The binder, an antibody Fv, covers a mixed surface on a DUF4844 domain-containing protein from Bacteroidota: a helical face rich in acidic side chains, a neighbouring loop of small and polar residues, and an aromatic tail.

Target: MQEKLNKIVRLEALKSEPKFISNDFYTGLSCKENEEELIKELNNTIDTFIENTQDKNISEQEYQKLISECLTMFNKYNLDTEDKEYIANFFEKIMDAIELETSGGALNEWLYGFKF

Starting design: VH: EVQLLESGGGLVQPGGSLRLSCAASGFNMRYYHTSWVRQAPGKGLEWVSSIGYNEDDTYYADSVKGRFTISRDNSKNTLYLQMNSLRAEDTAVYYCARLDDYTSPRRKQEDVWGQGTTVTVSS VL: QAVLTQPASLSASPGASASLTCTLRSGITVGNRLIYWYQQKPGSPPQYLLRYVSERNKQQGSGVPSRFSGSKDASANAGILLISGLQSEDEADYYCMILHGNDMVFGGGTKLTVL

A model of the two together, with the target as the first chain:
């Protein structure tokens, strides 16, 4: 019960973070026209994780499936490699918030096409 | 401390069988893709088999397919390699390895290798 | 038609730099591919050095000195391991590895001699 609340608080904090801001690891979106849509997509992803965390004792495998499904929502944008790496890193922040140790290979598959 | 420890190697005749074990400590093996890699005397590294996060996701090199079976017992934190119909060319040091499955530079990860166990197939 | 090709040997002087190449077979581009590097000394298991995709997506192994670094040469279709400030303890066999499909694929290895 308290564990679910802690996860949800951390996920809500991620919704408040500025997104696609340039820094030492990221030069910013390649196509600024998509910025608002991509921010909404990241926030919708976070909301999906909040909803699934509240509803039940969600399993590790269910979280991993959720990562894989939510990543596909970004396929329709013309993202360059740096943009994709930024999004994958954001999913790792979601994993940290829900205390998920591994994506089960979902991140590697989406980024590089490998299954491990 | 994170460690992998192989055991079960030995001398066996062609056509024989051996079962290798790889005991993990310092981490939970269920969260990692794990592999067997071998090295014949004086030769390079050769991948043998891998098992994914789902225990049903198993992969084999063509040279061992149908003869070797990889498995994992998460309750014992141990990886196995059942080797059947052994041949002289299977003679090698067999290493157990944990591969890093995260791609982000922000996560602290590293591959882990065991010390190896020696299999000698000789008539 | 090996998937990965490494020169069999390379020699360099102490304090110099060595550039170890790992060339991918025609039809497999180095592109956005993860390139892994391992060091192996006689009688010891391989040790992970680093992995490299790009300057923003790379990882150094724990305890691996910063004089070891990765890069790519796209025109040569190759991954590169650079060892600067060579020391006698850098004398070893060096392997590259890629994940291709669901397989780990190793290069043949390069024996580095520090003279």
């Amino acid at each position: 019960m308290q564990e679910k609340l802690n996860k949800i608080v951390r996920l809500e904090a991620l919704k408040s973070e500025p997104k696609f801001i340039s820094n030492d690891f990221y030069t910013g979106l390649s196509c600024k026209e998509n910025e608002e849509e991509l921010i909404k997509e990241l926030n919708n992803t976070i909301d999906t994780f909040i909803e699934n965390t509240q509803d039940k004792n969600i399993s590790e495998q269910e979280y991993q499936k959720l990562i894989s499904e939510c990543l596909t929502m970004f396929n329709k944008y013309n993202l360059d490699t740096e943009d994709k790496e930024y999004i994958a890193n954001f999913f790792e922040k979601i994993m940290d918030a829900i205390e998920l140790e591994t994506s089960g290979g979902a991140l590697n598959e989406w980024l590089y096409g490998f299954k491990f | 401390e994170v460690q992998l420890l192989e055991s079960g190697g030995g001398l066996v005749q062609p056509g024989g069988s051996l079962r290798l074990s790889c005991a993990a400590s310092g981490f939970n093996m269920r969260y990692y893709h794990t592999s067997w890699v071998r090295q014949a005397p004086g030769k390079g590294l050769e991948w043998v088999s891998s098992i994914g996060y789902n225990e049903d996701d198993t992969y084999y090199a063509d040279s061992v397919k149908g003869r070797f079976t990889i498995s994992r017992d998460n309750s014992k934190n141990t990886l196995y390699l059942q080797m059947n119909s052994l041949r002289a060319e299977d003679t090698a040091v067999y290493y157990c390895a944990r591969l890093d499955d995260y791609t982000s530079p922000r996560r602290k990860q590293e591959d882990v290798w065991g010390q190896g166990t020696t299999v000698t197939v000789s008539s | 038609q090996a998937v990965l090709t490494q020169p069999a040997s390379l020699s360099a002087s102490p304090g110099a730099s060595a550039s170890l190449t790992c060339t991918l077979r025609s039809g497999i581009t180095v592109g956005n591919r993860l390139i892994y590097w391992y060091q192996q000394k006689p009688g010891s298991p391989p040790q992970y050095l680093l992995r490299y995709v790009s300057e923003r997506n790379k990882q150094q192994g724990s305890g691996v000195p910063s004089r070891f670094s990765g890069s790519k040469d796209a025109s040569a279709n190759a991954g590169i391991l650079l060892i600067s400030g060579l020391q006698s303890e850098d004398e070893a066999d060096y392997y590259c590895m890629i994940l291709h499909g669901n397989d780990m694929v190793f290069g043949g290895g390069t024996k580095l001699t520090v003279l």

Numbering is sequential along each chain. All structures and binding outcomes here are computational estimates, and none has been measured. Each variant is made from the running best, initially the starting design.

## Variant 1: changes in both chains

Heavy-chain Tyr31→His + heavy-chain Arg106→Ile + light-chain Asn32→Tyr is predicted to be harmless but no help, and is not kept. Heavy-chain His31 hydrogen-bonds to target Glu60 but gives up packing on Glu101, while heavy-chain Ile106 only grazes target Asn89. The light-chain tyrosine retains contact with target Thr81 and Tyr112 and adds a hydrogen bond to Glu85. Gains and losses may simply cancel.

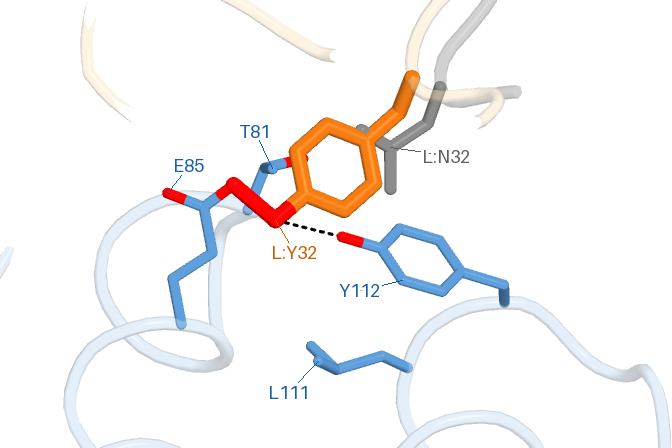
Light-chain Asn32→Tyr, with the old side chain gray, the new one orange, and target Thr81, Glu85, Leu111 and Tyr112 blue. Only one of the repeated predictions is pictured each time, with dashes for its possible hydrogen bonds; the text follows the consensus of the predictions, so the two can differ.

## Variant 2: lysine in CDR-H1

Heavy-chain Tyr31→Lys + light-chain Gly101→Ser comes out ahead in the prediction and becomes the running best. Like the tyrosine, the lysine lies against target Glu101 and Thr102, but its positive tip also forms a salt bridge with Glu101. The glycine brushed the target's tail, and the serine makes no lasting contact, so the lysine is the likelier contributor, though it is not tested alone.

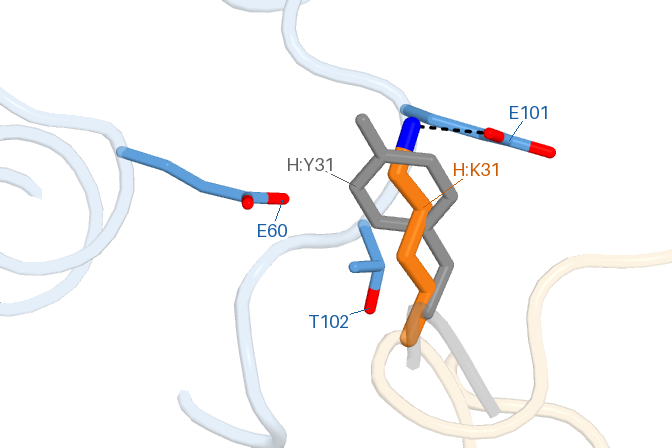
Heavy-chain Tyr31→Lys beside target Glu60, Glu101 and Thr102.

## Variant 3: larger aromatics

Heavy-chain His33→Trp + light-chain Val53→Tyr comes out about level in the prediction and is dropped. The tryptophan extends the histidine's contact with target Phe116 to Lys115, and the tyrosine reaches beyond target Tyr112 to Thr81 and Glu85. Losses elsewhere, including the salt bridge from heavy-chain Arg106 to target Glu92, may offset the added packing.

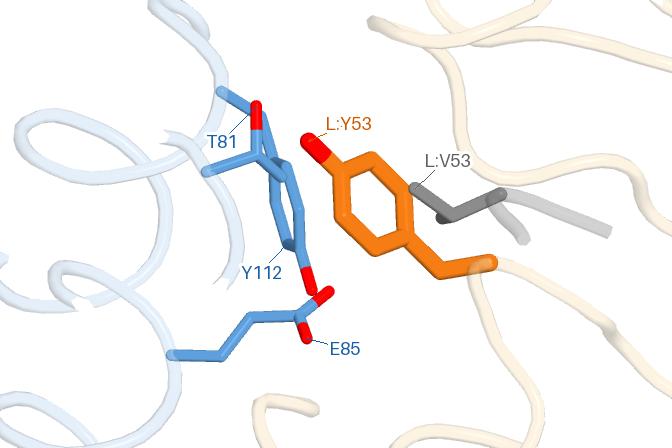
Light-chain Val53→Tyr with target Thr81, Glu85 and Tyr112.

## Variant 4: reversing a charge

Heavy-chain Asp101→Arg + heavy-chain Arg106→Lys is predicted to be harmful. In the running best, the aspartate hydrogen-bonds to target Thr102, Ser103 and the Gly105 backbone, while heavy-chain Arg106 pairs with target Glu92 and Asp96. The variant cannot be placed reliably, but a long cation is plausibly a poor substitute for a carboxylate among the loop's hydrogen-bond donors.

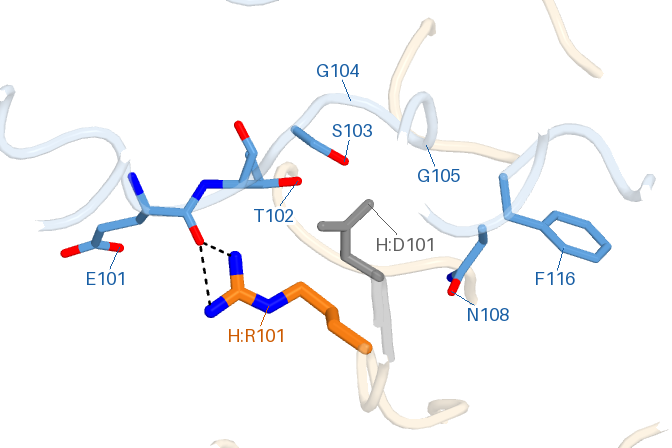
Heavy-chain Asp101→Arg near target Glu101 through Gly105, Asn108 and Phe116.

## Variant 5: phenylalanine at the polar loop

Heavy-chain Lys31→Thr + heavy-chain Asp101→Phe + light-chain Asn32→Tyr falls behind in the prediction. Its pose is uncertain, leaving only chemistry as a guide. Threonine cannot form the lysine's salt bridge with target Glu101, and a phenyl ring cannot reproduce the aspartate's hydrogen bonds to the loop.

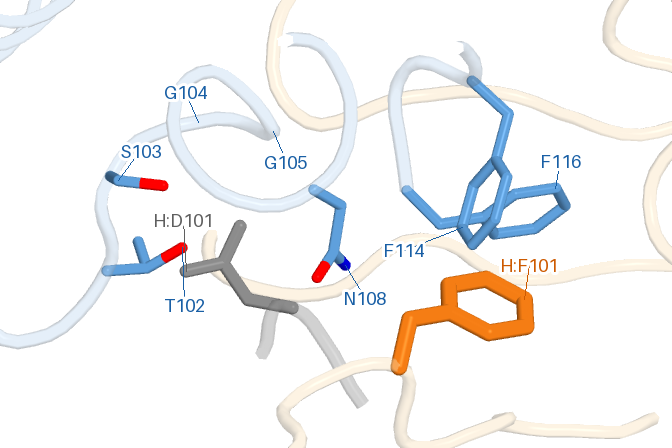
Heavy-chain Asp101→Phe, laid onto the earlier design's pose, near target Thr102 through Gly105 and Phe116.

## Variant 6: leucine and histidines

The prediction puts heavy-chain Tyr102→Leu + light-chain Asn57→His + light-chain Asn102→His behind the running best. Beforehand, the tyrosine rests on target Glu92, light-chain Asn57 hydrogen-bonds to target Glu85 and Tyr112, and light-chain Asn102 to the backbone of target Lys115. No dependable arrangement emerges afterwards, so the contacts cannot say which mutation matters.

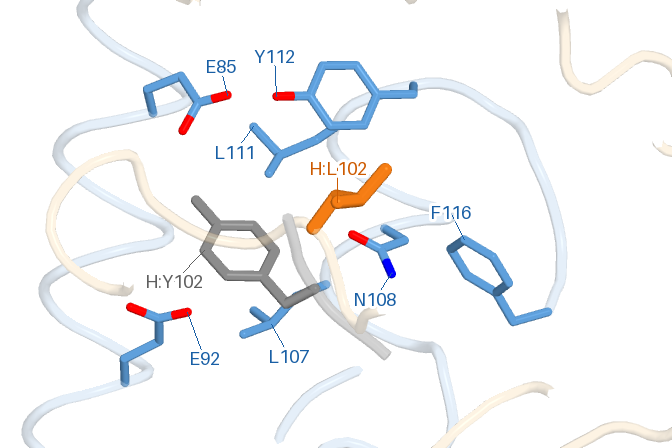
Heavy-chain Tyr102→Leu among target Glu92, Leu107, Asn108 and Tyr112.

## Variant 7: CDR-H2 and CDR-H3

Heavy-chain Tyr53→Arg + heavy-chain Ser104→Tyr is predicted to be very harmful. The original tyrosine covers target Gly104, Gly105 and Phe116, and the serine hydrogen-bonds to target Glu92. The new geometry is unresolved; perhaps the exposed glycine backbone suits a flat ring, or the serine's position has little room for one.

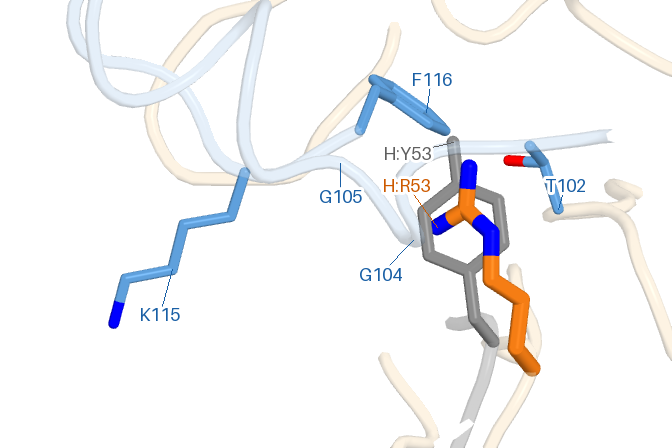
Heavy-chain Tyr53→Arg with target Gly104, Gly105, Lys115 and Phe116.

## Variant 8: smaller side chains

Heavy-chain Arg106→Lys + light-chain Asn32→Ser comes out behind in the prediction. Despite keeping the charge, lysine holds none of the arginine's contacts with target Asn89, Glu92 and Asp96. Serine scarcely reaches target Thr81 and Tyr112, where the asparagine packed, and heavy-chain Asp101 loses its hydrogen bond to target Thr102. Any of these losses could contribute.

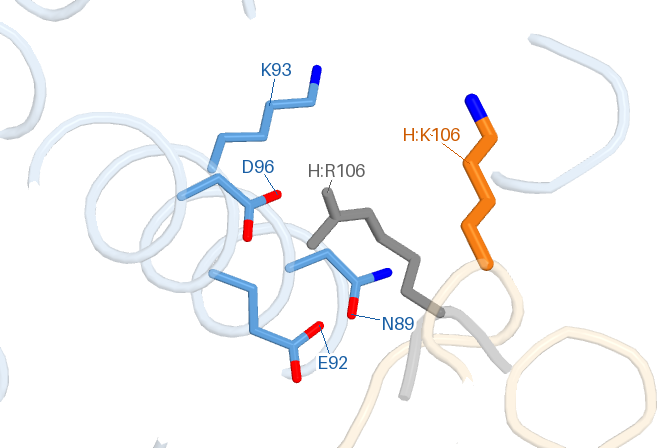
Heavy-chain Arg106→Lys beside target Asn89, Glu92, Lys93 and Asp96.

## Variant 9: removing charges

Heavy-chain Arg30→Gly + heavy-chain Asp101→Asn + heavy-chain Arg106→Phe is predicted to be harmless, without displacing the running best. Glycine gives up a salt bridge to target Glu60, which heavy-chain Lys31 takes over. Asparagine keeps only the aspartate's bond to target Thr102, and phenylalanine trades salt bridges for packing on target Phe25 and Asn89. Such compensation may explain the tie, and heavy-chain position 106 apparently need not be charged.

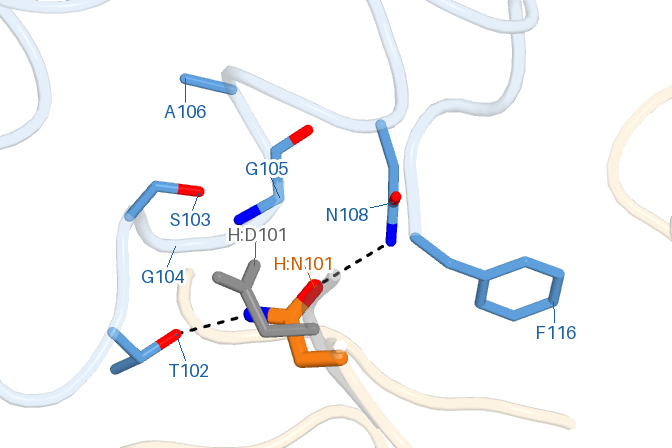
Heavy-chain Asp101→Asn near target Thr102 through Ala106 and Asn108.

## Variant 10: around the loop and tail

Heavy-chain His33→Trp + heavy-chain Leu99→Phe + heavy-chain Asp101→Glu comes out far ahead in the prediction, and all three are carried forward. Glutamate preserves the carboxylate's hydrogen bonds to target Thr102, Ser103 and Gly105, and adds packing on Ser103. Both new rings meet target Phe116, as their smaller predecessors did, and light-chain Tyr36 now joins them.

A fuller aromatic enclosure of the tail, with the loop still held, could explain the gain. No mutation is isolated, however, and the same tryptophan was part of a tie in variant 3.

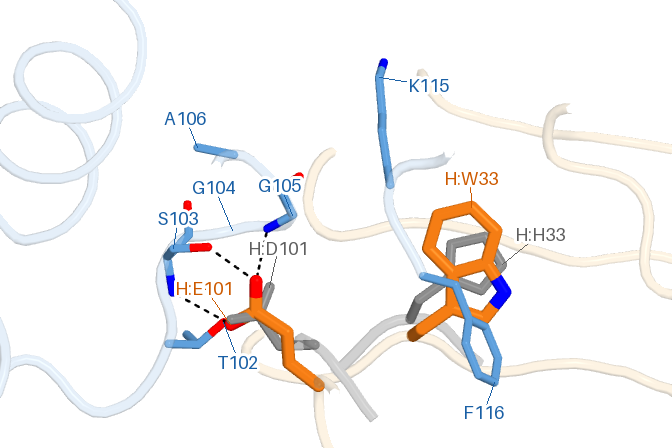
Heavy-chain Asp101→Glu + heavy-chain His33→Trp with target Thr102 through Ala106, Lys115 and Phe116.

## Variant 11: glutamate and serine

Against this new running best, heavy-chain Ser104→Glu + light-chain Arg56→Ser is predicted to be very harmful. The glutamate replaces a hydroxyl bonded to target Glu92 with a like charge. The light-chain arginine paired with target Glu82, bonded to the Asp24 backbone and lay against Phe25, whereas serine hardly reaches the surface. Both mutations make the binder more negative, which probably suits this acidic face poorly.

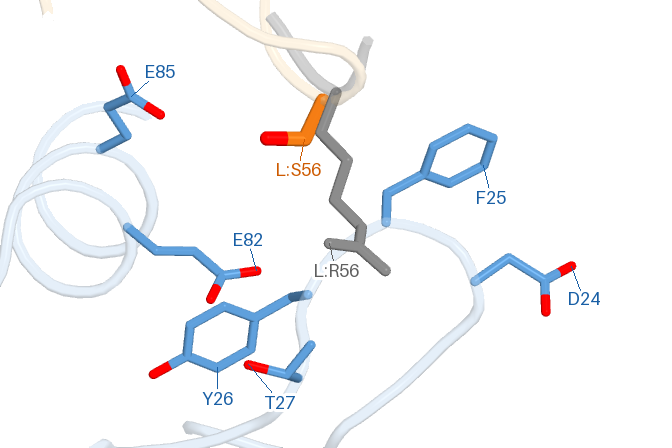
Light-chain Arg56→Ser near target Asp24 through Thr27, Glu82 and Glu85.

## Variant 12: a tryptophan in each chain

Heavy-chain Tyr53→Trp + heavy-chain Arg106→Thr + light-chain Arg56→Trp lands far behind in the prediction. The heavy-chain tryptophan adds contact with target Thr102, and threonine removes a positive charge near target Lys93. The light-chain tryptophan spreads over target Asp24, Phe25, Thr27 and Glu82 but lacks the arginine's salt bridge and hydrogen bond. Light-chain Tyr36 also leaves target Phe116. Broader packing seems not to repay these losses.

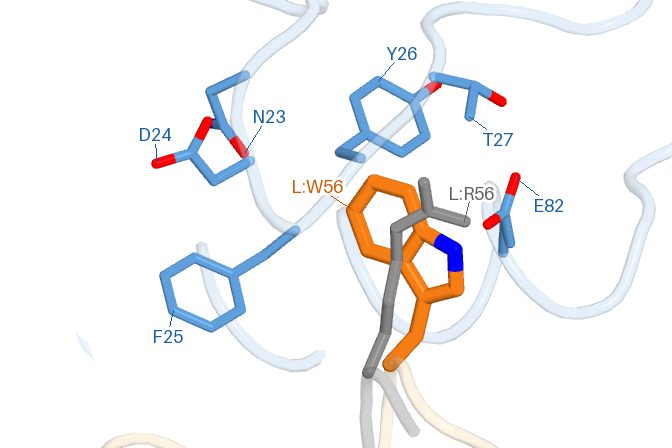
Light-chain Arg56→Trp with target Asn23 through Thr27 and Glu82.

## Variant 13: threonine and aspartate

In the prediction, heavy-chain Pro105→Thr + light-chain Asn57→Asp comes out far behind. Aspartate keeps the asparagine's bond to target Tyr112 but confronts Glu85 with a like charge where the amide offered a hydrogen bond. Unlike proline, threonine engages target Asn89 and Glu92, yet heavy-chain Ser104 loses its side-chain bond to that glutamate. Repulsion is a plausible cause, though removing proline may also loosen CDR-H3.

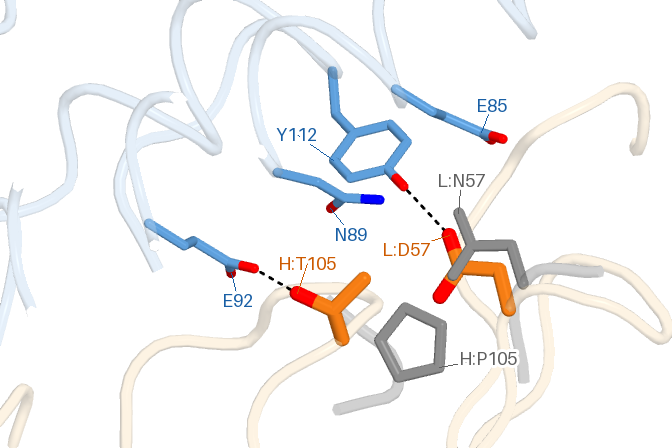
Light-chain Asn57→Asp + heavy-chain Pro105→Thr beside target Glu85, Asn89, Glu92 and Tyr112.

## Variant 14: within CDR-L2

Light-chain Val53→Tyr + light-chain Arg56→Ser is predicted to be harmful. The tyrosine settles on target Thr81 and Tyr112, where valine made only glancing contact with the surface. Serine again forfeits the arginine's hold on target Asp24, Phe25 and Glu82. Every variant replacing this arginine falls behind, which suggests it matters, although it never changes alone.

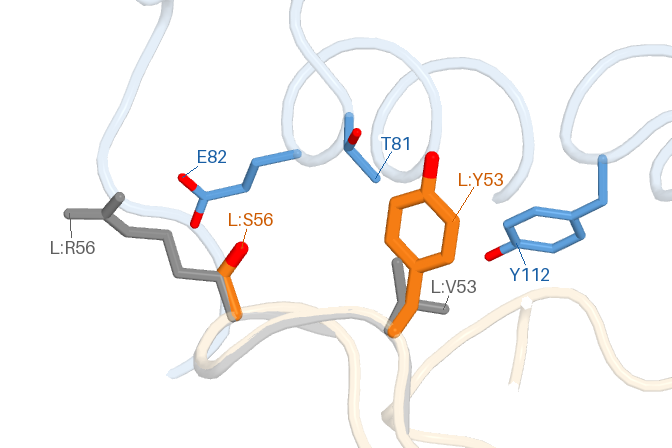
Light-chain Arg56→Ser + light-chain Val53→Tyr, with the old binder laid onto the new pose, near target Thr81, Glu82 and Tyr112.

## What this target wants

The overall best is variant 10, far ahead of the start in the prediction, with a moderately confident interface. It carries heavy-chain Tyr31→Lys + His33→Trp + Leu99→Phe + Asp101→Glu, and light-chain Gly101→Ser.

Final design: VH: EVQLLESGGGLVQPGGSLRLSCAASGFNMRKYWTSWVRQAPGKGLEWVSSIGYNEDDTYYADSVKGRFTISRDNSKNTLYLQMNSLRAEDTAVYYCARFDEYTSPRRKQEDVWGQGTTVTVSS VL: QAVLTQPASLSASPGASASLTCTLRSGITVGNRLIYWYQQKPGSPPQYLLRYVSERNKQQGSGVPSRFSGSKDASANAGILLISGLQSEDEADYYCMILHSNDMVFGGGTKLTVL

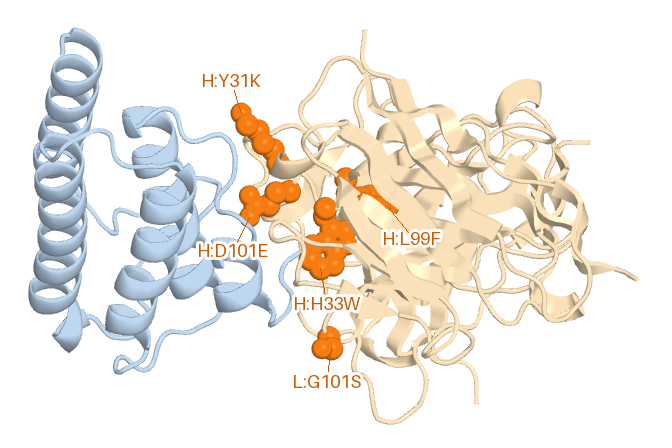
The final complex, with the target pale blue, the binder pale orange, and side chains that differ from the start as orange spheres.

The predictions favor an aromatic, hydrophobic pocket for target Phe116, lined here by heavy-chain Trp33 and Phe99 and light-chain Tyr36, Met97, Leu99 and Met104. At the adjoining target loop they favor a hydrogen-bond acceptor at heavy-chain 101, glutamate in the best design, with heavy-chain Tyr53 over the glycines.

Around the target's acids, they favor cations and hydrogen-bond donors: heavy-chain Lys31 for target Glu101, heavy-chain Ser104 and Arg107 for target Glu92, light-chain Arg56 for target Glu82, and light-chain Asn57 for target Glu85.

They disfavor acids at heavy-chain 104 or light-chain 57, arginine or phenylalanine at heavy-chain 101, and trading light-chain Arg56 for either a small side chain or more bulk. Because the mutations always come in groups, each preference remains an inference.